An isoleucine on a β-strand of the DUF306 domain-containing protein from Rhodobacterales stood out in the binding site, a branched hydrocarbon side chain amid largely small or polar neighbours. A 63-residue minibinder directed at this surface was varied by single mutations, each made in the best design so far, termed the baseline. All structures and effects on binding were computed and are at best plausible estimates, since none was measured.

The target sequence was: MNVLAMSLLILAACNDETLSGYAPEKTTWVWQELDGGPAPARASLKLDPRGQVSGQAPCNSYSAKVTVPYPWFELGNIIASRRACPELAAETAYFSALKAMSLAEVSGDTLLLNNDAGRDMLFVASP

The starting binder sequence was: SINLEPFQDLYFFFYTDDGETMIFESPQEWYQWALDNGFTDEEIEEVMKEAYIFEYGDDKGLQ

Structure prediction before any mutation:
């Protein structure tokens, strides 16, 4: 019996090691702060199993994935609708900041994303 | 697969890992591009449904 083959099968069927596996289920995380100041617009994200991320950016709905294990964070390609709205500059800042983050911390009702360049985003759980 | 006719007047985009934005005039092209880049039907359809509801007020025109 090949132990490596058994291990590979177990890993393929096993736990969600991404951020979504470490956050409460069915939680909407509402954007509160960008780089220590107030978020420039309303936005949210939801974490679904196996690293699925979705939500409402300031103008558009979006979906993306986190494929790295917690406490690491790396948001891949983003698909979104495209409509014009007054907060489009804030939406660009939201997506740009998300793409720049490399670490996540879930603590109670807060989700902190940050990186080694001093950028951060703070979210709070919606009741 | 989903019926794309209700979405023909809506626009969608793809924000790549290297920071490019690609805008599609055809929901068929965008849908296929998203599949080729690792999104599932469910993920793509959720974005489309939300865009439809925003534009038309409800989802009654979807099957």
């Amino acid at each position: 019996m090949n132990v490596l083959a058994m291990s590979l099968l177990i890993l393929a069927a096993c736990n969600d090691e991404t951020l979504s596996g470490y956050a409460p289920e069915k939680t909407t995380w509402v954007w509160q702060e960008l780089d220590g100041g107030p978020a420039p617009a309303r936005a949210s994200l939801k974490l679904d199993p196996r690293g699925q991320v979705s939500g409402q950016a300031p103008c558009n709905s979006y979906s993306a994935k986190v494929t790295v294990p917690y406490p690491w964070f790396e948001l891949g390609n983003i698909i979104a609708s495209r409509r014009a709205c007054p907060e489009l500059a804030a939406e660009t800042a939201y997506f740009s900041a998300l793409k720049a983050m490399s670490l996540a911390e879930v603590s109670g009702d807060t989700l902190l994303l940050n990186n080694d360049a001093g950028r951060d985003m703070l979210f709070v759980a919606s009741p | 697969s989903i019926n794309l006719e209700p979405f023909q007047d809506l626009y969608f985009f793809f924000y790549t890992d290297d920071g490019e934005t690609m805008i599609f005039e055809s929901p068929q092209e965008w849908y296929q591009w998203a599949l080729d880049n690792g999104f599932t039907d469910e993920e793509i359809e959720e974005v489309m449904k939300e865009a439809y509801i925003f534009e038309y007020g409800d989802d009654k025109g979807l099957q």

In the starting model, the binder's first strand paired with the target strand bearing that isoleucine, Ile79. Binder residues Tyr11, Phe13 and Tyr15 formed backbone hydrogen bonds with target Arg82, Ala80 and Ile78, respectively. The binder's Phe14, Trp30, Phe39, Ile44 and Val47 gathered around Ile79, while its second helix ran across the target strand containing Ser61 to Lys65.

The predicted effect of W30M on binding was detrimental. Trp30, in the binder's first helix, had rested against target Ile79, whereas the methionine variant could not be placed reliably. A flexible chain probably filled this space less well than a rigid aromatic ring, and tryptophan was retained.

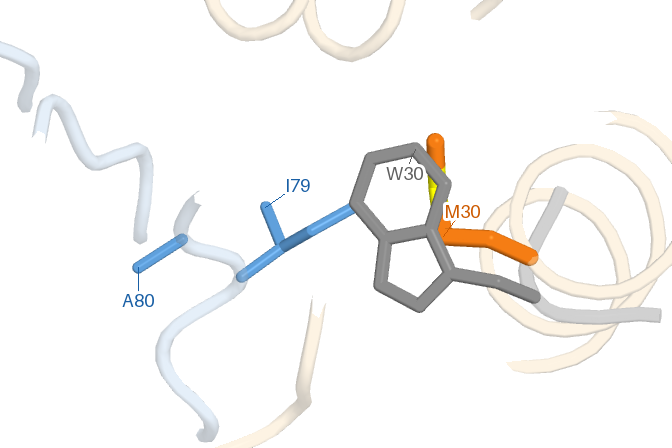
W30M is shown near target Ile79 and Ala80, with the old side chain in gray, the new one in orange and target residues in blue. In every panel, a dashed line is a polar contact in that particular model; the text counts only contacts that most of the models share.

With F54Q present, the binder's hold on the target was predicted to tighten. Phe54, in the second helix, had lain against target Arg83, and the glutamine instead formed a hydrogen bond with target Gln56. An amide seemed better suited than a phenyl ring to this polar patch, and F54Q entered the baseline.

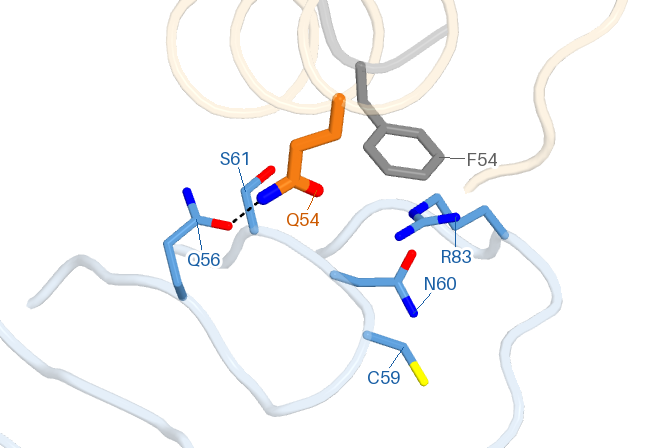
F54Q is shown with target Gln56, Asn60, Ser61 and Arg83.

Computationally, the binder carrying F39Y bound less favorably than the baseline. Phe39, in the loop between the binder's helices, had nestled among target Ser63, Ala64, Asn77 and Ile79. No dependable arrangement emerged for tyrosine, perhaps because a site closely fitted to phenylalanine could not accommodate the added hydroxyl. The mutation was set aside.

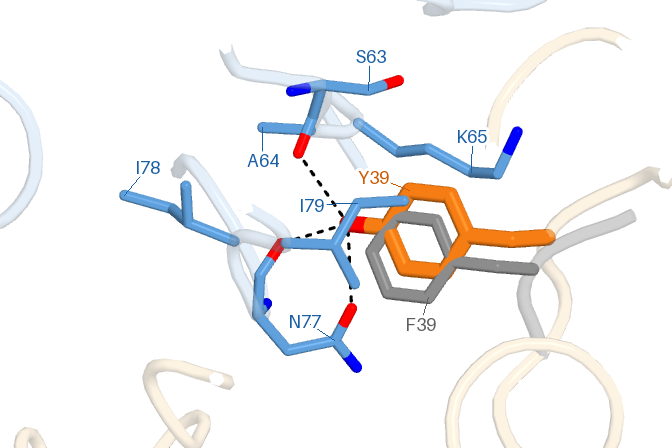
F39Y is shown among target Ser63, Ala64, Asn77 and Ile79.

V47R was predicted to reduce binding sharply. Val47, in the second helix, had contacted target Tyr62, Ile79 and Ala80, with its backbone hydrogen-bonded to Ser61. The geometry of the arginine variant was uncertain, but a long, charged side chain was unlikely to suit a spot where a compact nonpolar one lay so close to the target. Valine stayed.

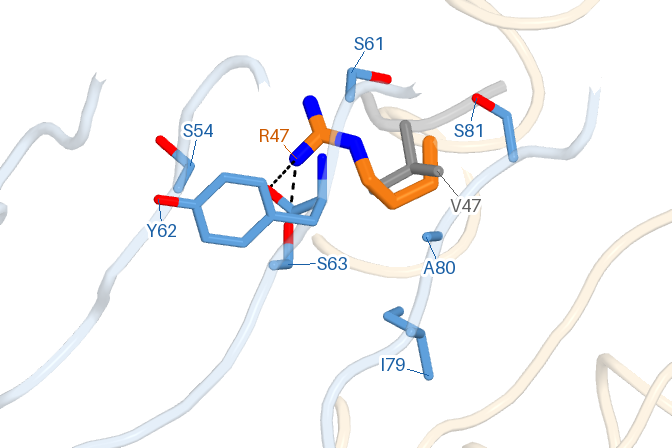
V47R is shown with target Ser61, Tyr62, Ile79 and Ala80.

For the A51D variant, predicted affinity fell relative to the baseline. Ala51, a helical turn beyond Val47, had only grazed target Ser61 and Ser81, and the aspartate variant gave no trustworthy complex. Light contact need not imply spare room, and the gap may have admitted little more than a methyl group. Alanine was kept.

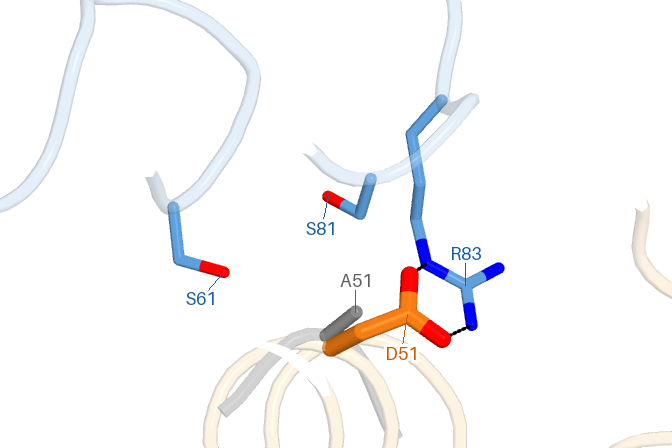
A51D is shown beside target Ser61, Ser81 and Arg83.

In silico, F39L appeared to be a major downgrade and was rejected. The binder's ring had met target Ser63, Ala64, Asn77 and Ile79, but no contacts could be assigned with confidence to leucine. Together with the tyrosine result, this suggested that the site favored a flat, unsubstituted ring and that hydrophobicity alone was insufficient.

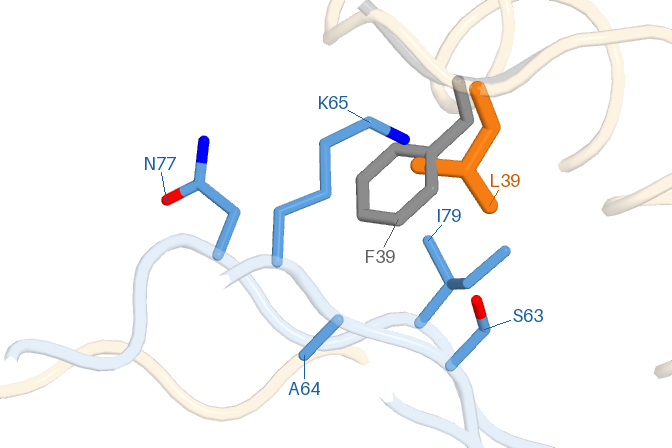
F39L is laid onto the earlier design's pose, near target Ser63, Ala64, Asn77 and Ile79.

The modelled effect of E43S on binding was roughly neutral. Glu43, in the second helix, had touched target Gln52 and formed a salt bridge with Lys65, while the serine made a hydrogen bond through its backbone to target Ser63. Either the new bond compensated or the salt bridge had contributed little, as is common for ion pairs exposed to water. The baseline kept Glu43.

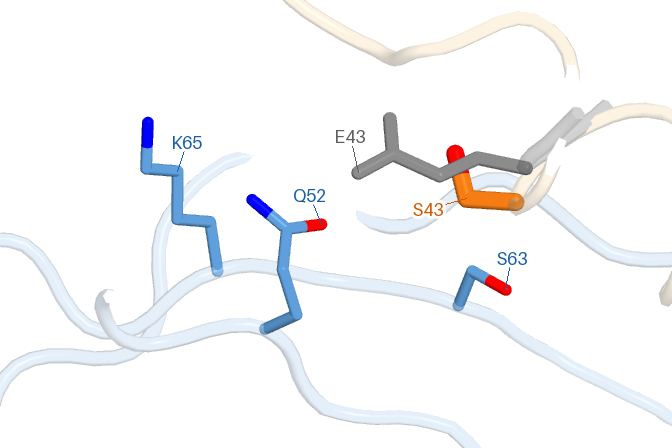
E43S is shown with target Gln52, Ser63 and Lys65.

Once V47Y was introduced, the binder's grip was expected to loosen greatly. Valine's fit against target Tyr62, Ile79 and Ala80 gave way to a poorly defined complex, and the mutation was dropped. Because tyrosine is uncharged yet fared like arginine, excess bulk was a plausible fault in both.

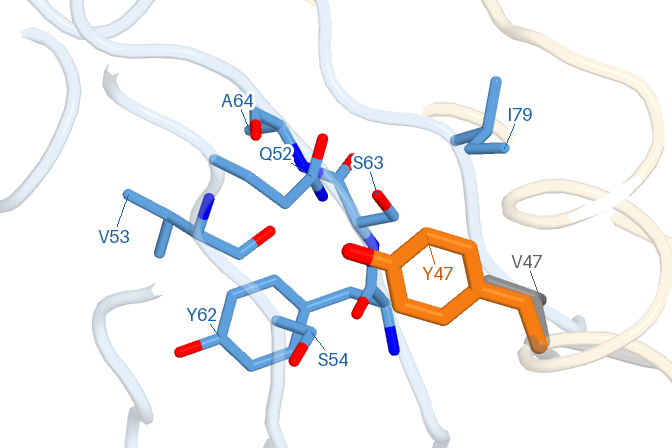
V47Y is superimposed on the earlier design's pose, with target Ser54, Tyr62, Ser63 and Ile79.

By computation, the A51Q variant bound far less favorably than the baseline and was not retained. Whereas alanine had brushed target Ser61 and Ser81, glutamine left the binder's position unresolved. A neutral, longer residue had thus done worse than aspartate, which pointed to size more than charge as the constraint.

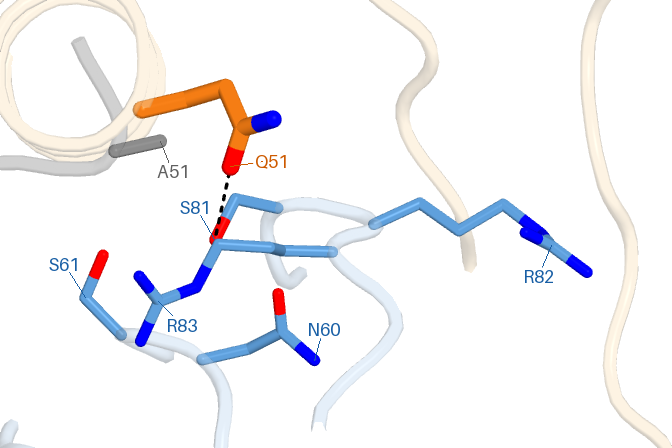
A51Q is shown near target Asn60, Ser61, Ser81 and Arg83.

The prediction for Y11E was enhanced binding. Tyr11, in the loop preceding the binder's first strand, had shared a backbone hydrogen bond with target Arg82. Glutamate preserved that bond, lay against the arginine and added a salt bridge to it. Complementary charge at a position already fixed by the backbone probably accounted for the gain, and Y11E was carried forward alongside F54Q.

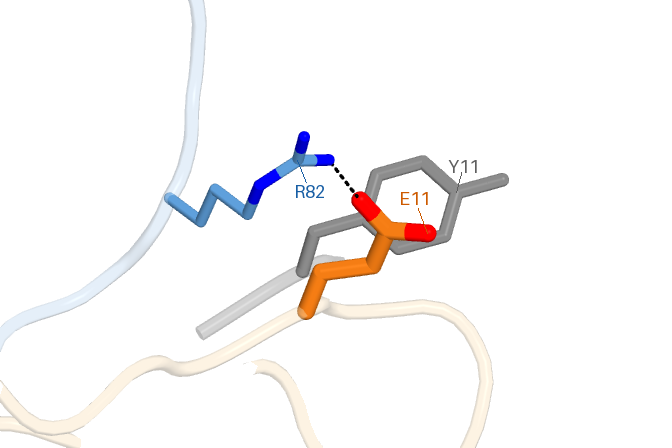
Y11E is shown with target Arg82.

For the Y15I variant, computed affinity rose above that of the baseline. In the binder's first strand, tyrosine and isoleucine alike paired with the backbone of target Ile78 and made nonpolar contact with Ile78 and Phe95. The contacts therefore did not explain the gain, although the preference of β-branched residues for strands may have contributed. Y15I joined the baseline.

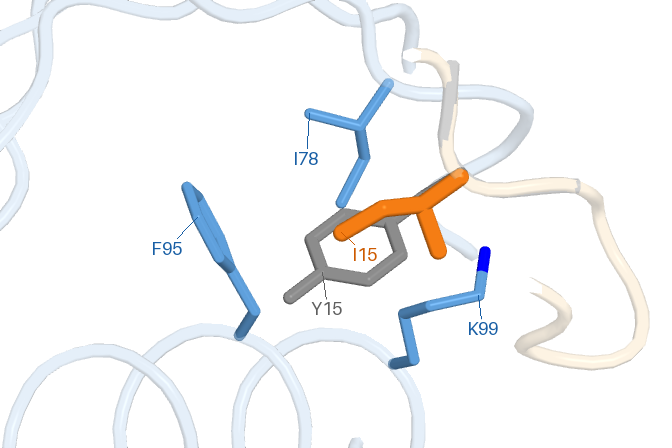
Y15I is shown with target Ile78, Phe95 and Lys99.

Assessed in silico, E43Y made no appreciable difference and was not adopted. Tyrosine gave up the salt bridge to target Lys65, stayed against Gln52, and reached target Asp48, which it both touched and hydrogen-bonded. Glutamate, serine and tyrosine had now performed similarly, suggesting that this polar surface offered binder position 43 interchangeable partners.

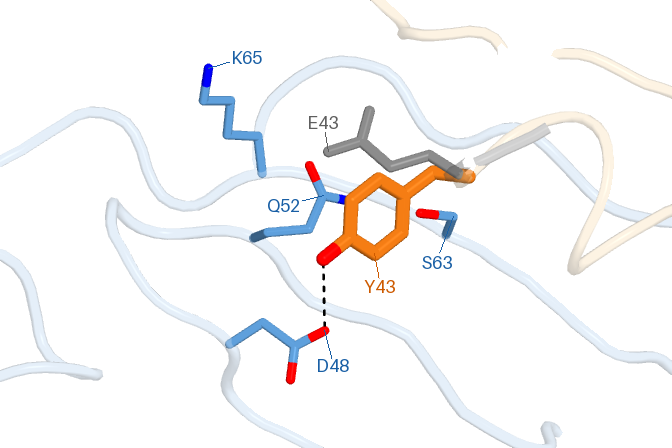
E43Y is shown with target Asp48, Gln52, Ser63 and Lys65.

The predicted effect of W33Y was essentially neutral. Neither tryptophan nor tyrosine at this position in the binder's first helix made persistent contact with the target, so the exchange presumably left the interface undisturbed. Trp33 remained.

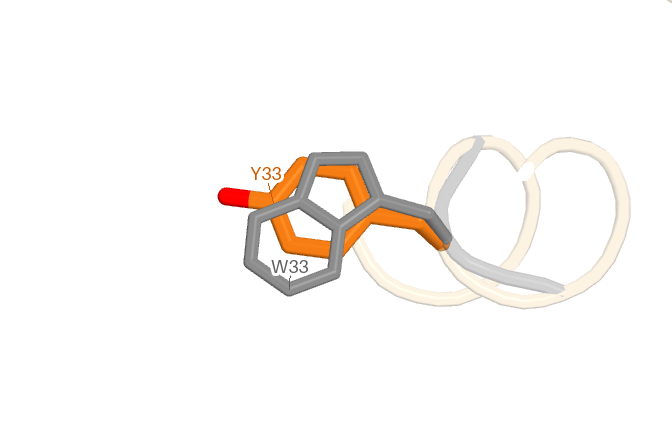
W33Y is shown with no target residue close enough to be drawn.

With V47S in place, the modelled hold on the target weakened markedly. Valine had fitted against target Tyr62, Ser63, Ile79 and Ala80, whereas serine merely skimmed Ser61, Ser63 and Ile79 and lacked the backbone hydrogen bond to Ser61. Binder Ile44 also parted from Ile79, and binder Asp17 exchanged its contact with target Gly76 for a salt bridge with Lys99. With smaller and larger replacements both faring badly, position 47 appeared to need a nonpolar group of about valine's size, and valine was kept.

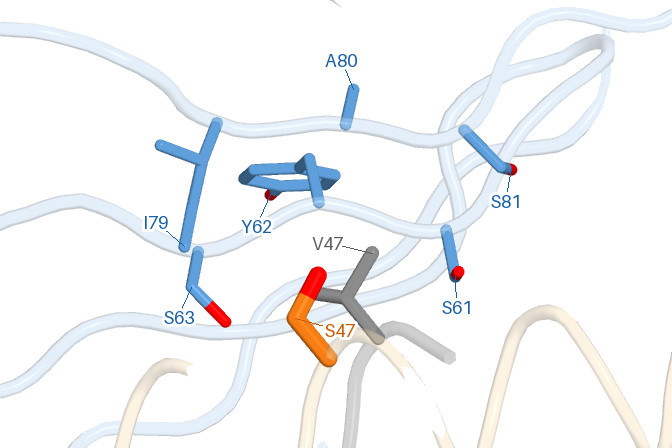
V47S is shown with target Ser61, Tyr62, Ser63, Ile79 and Ala80.

Computationally, the binder carrying V14 in place of phenylalanine, the F14V variant, bound more favorably than the baseline. Phe14, in the first strand, had contacted target Asn77 and Ile79, while valine reached only Ile79. Elsewhere, binder Trp33 came against Asn77 and binder Ala34 against Ile79, although contacts of binder Phe39 with target Ile78 and binder Gln54 with target Arg83 were lost. The smaller, strand-favoring residue may have let the first helix settle closer to the target. F14V was incorporated.

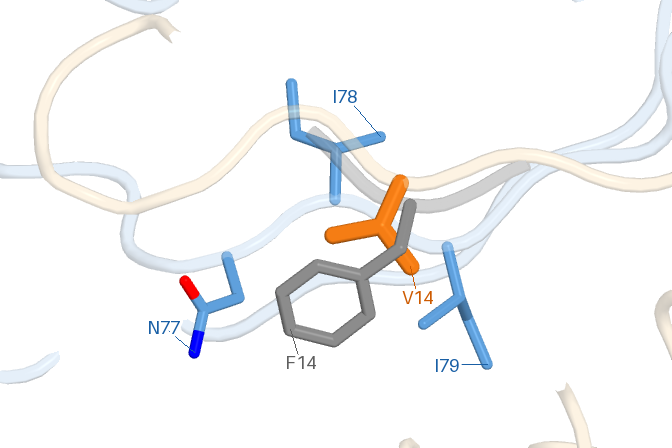
F14V is shown with target Asn77, Ile78 and Ile79.

W30F was predicted to leave binding about unchanged and was not taken forward. Phenylalanine maintained the contact that tryptophan had made with target Ile79, though binder Ile44 lost its own. Set against the methionine result, obtained on an earlier baseline, this suggested that an aromatic ring mattered more here than the full indole.

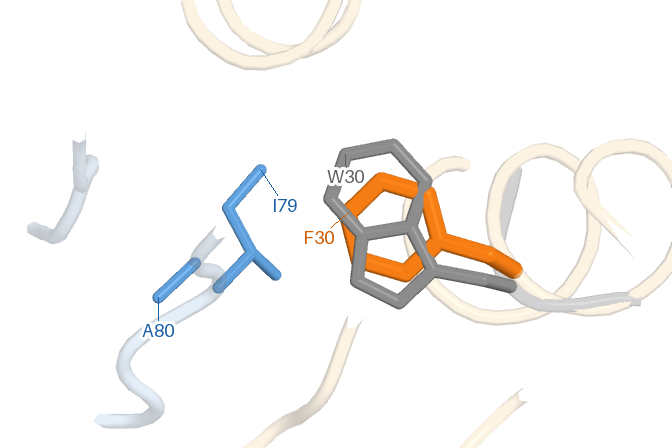
W30F is shown near target Ile79 and Ala80.

For W33Y, now made in a baseline containing F14V, expected affinity stayed about level. Trp33 had by then come to rest on target Asn77, which tyrosine scarcely reached, and binder Val14 also lost contact with target Ile79. These contacts apparently counted for little, and the baseline was unchanged.

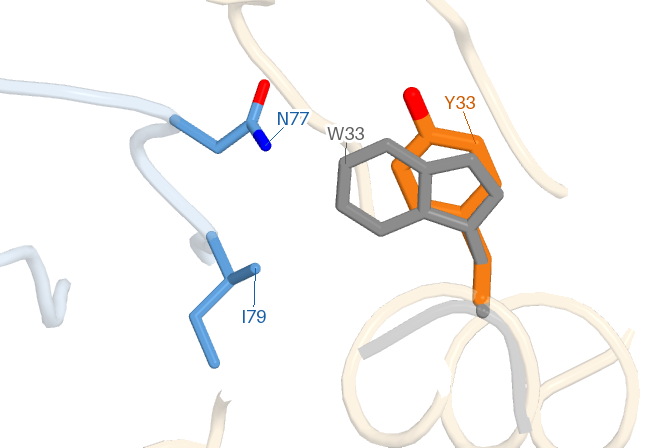
W33Y is shown with target Asn77 and Ile79.

The best design overall was Y11E+F14V+Y15I+F54Q, which was predicted to bind far better than the starting binder and had a confidently modelled interface. Its sequence was: SINLEPFQDLEFFVITDDGETMIFESPQEWYQWALDNGFTDEEIEEVMKEAYIQEYGDDKGLQ

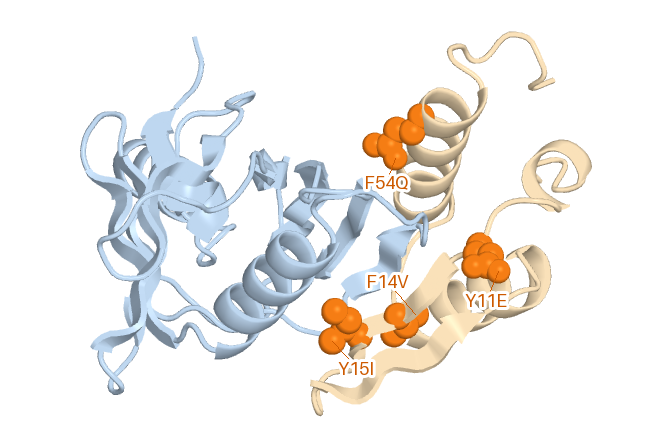
The whole final complex is shown with the target in pale blue, the binder in pale orange and the side chains of Y11E+F14V+Y15I+F54Q as orange spheres.

Taken together, the predictions favored a binder that paired its backbone at positions 11, 13 and 15 with target Arg82, Ala80 and Ile78, and enclosed target Ile79 in nonpolar side chains. Along the binder's pairing segment, they favored glutamate at 11 to meet Arg82 and β-branched aliphatic residues at 14 and 15. The enclosure did best with phenylalanine at 39, valine at 47 and an aromatic ring at 30. Farther along the second helix, the preferences were for a small residue, alanine, at 51 and an amide at 54 able to bond with target Gln56. Binder position 43 tolerated varied polar residues, and position 33 accepted either aromatic tried. The changes to avoid, according to the predictions, were methionine at 30, a hydroxylated or aliphatic replacement at 39, a bulky or polar residue at 47, and a larger polar side chain at 51.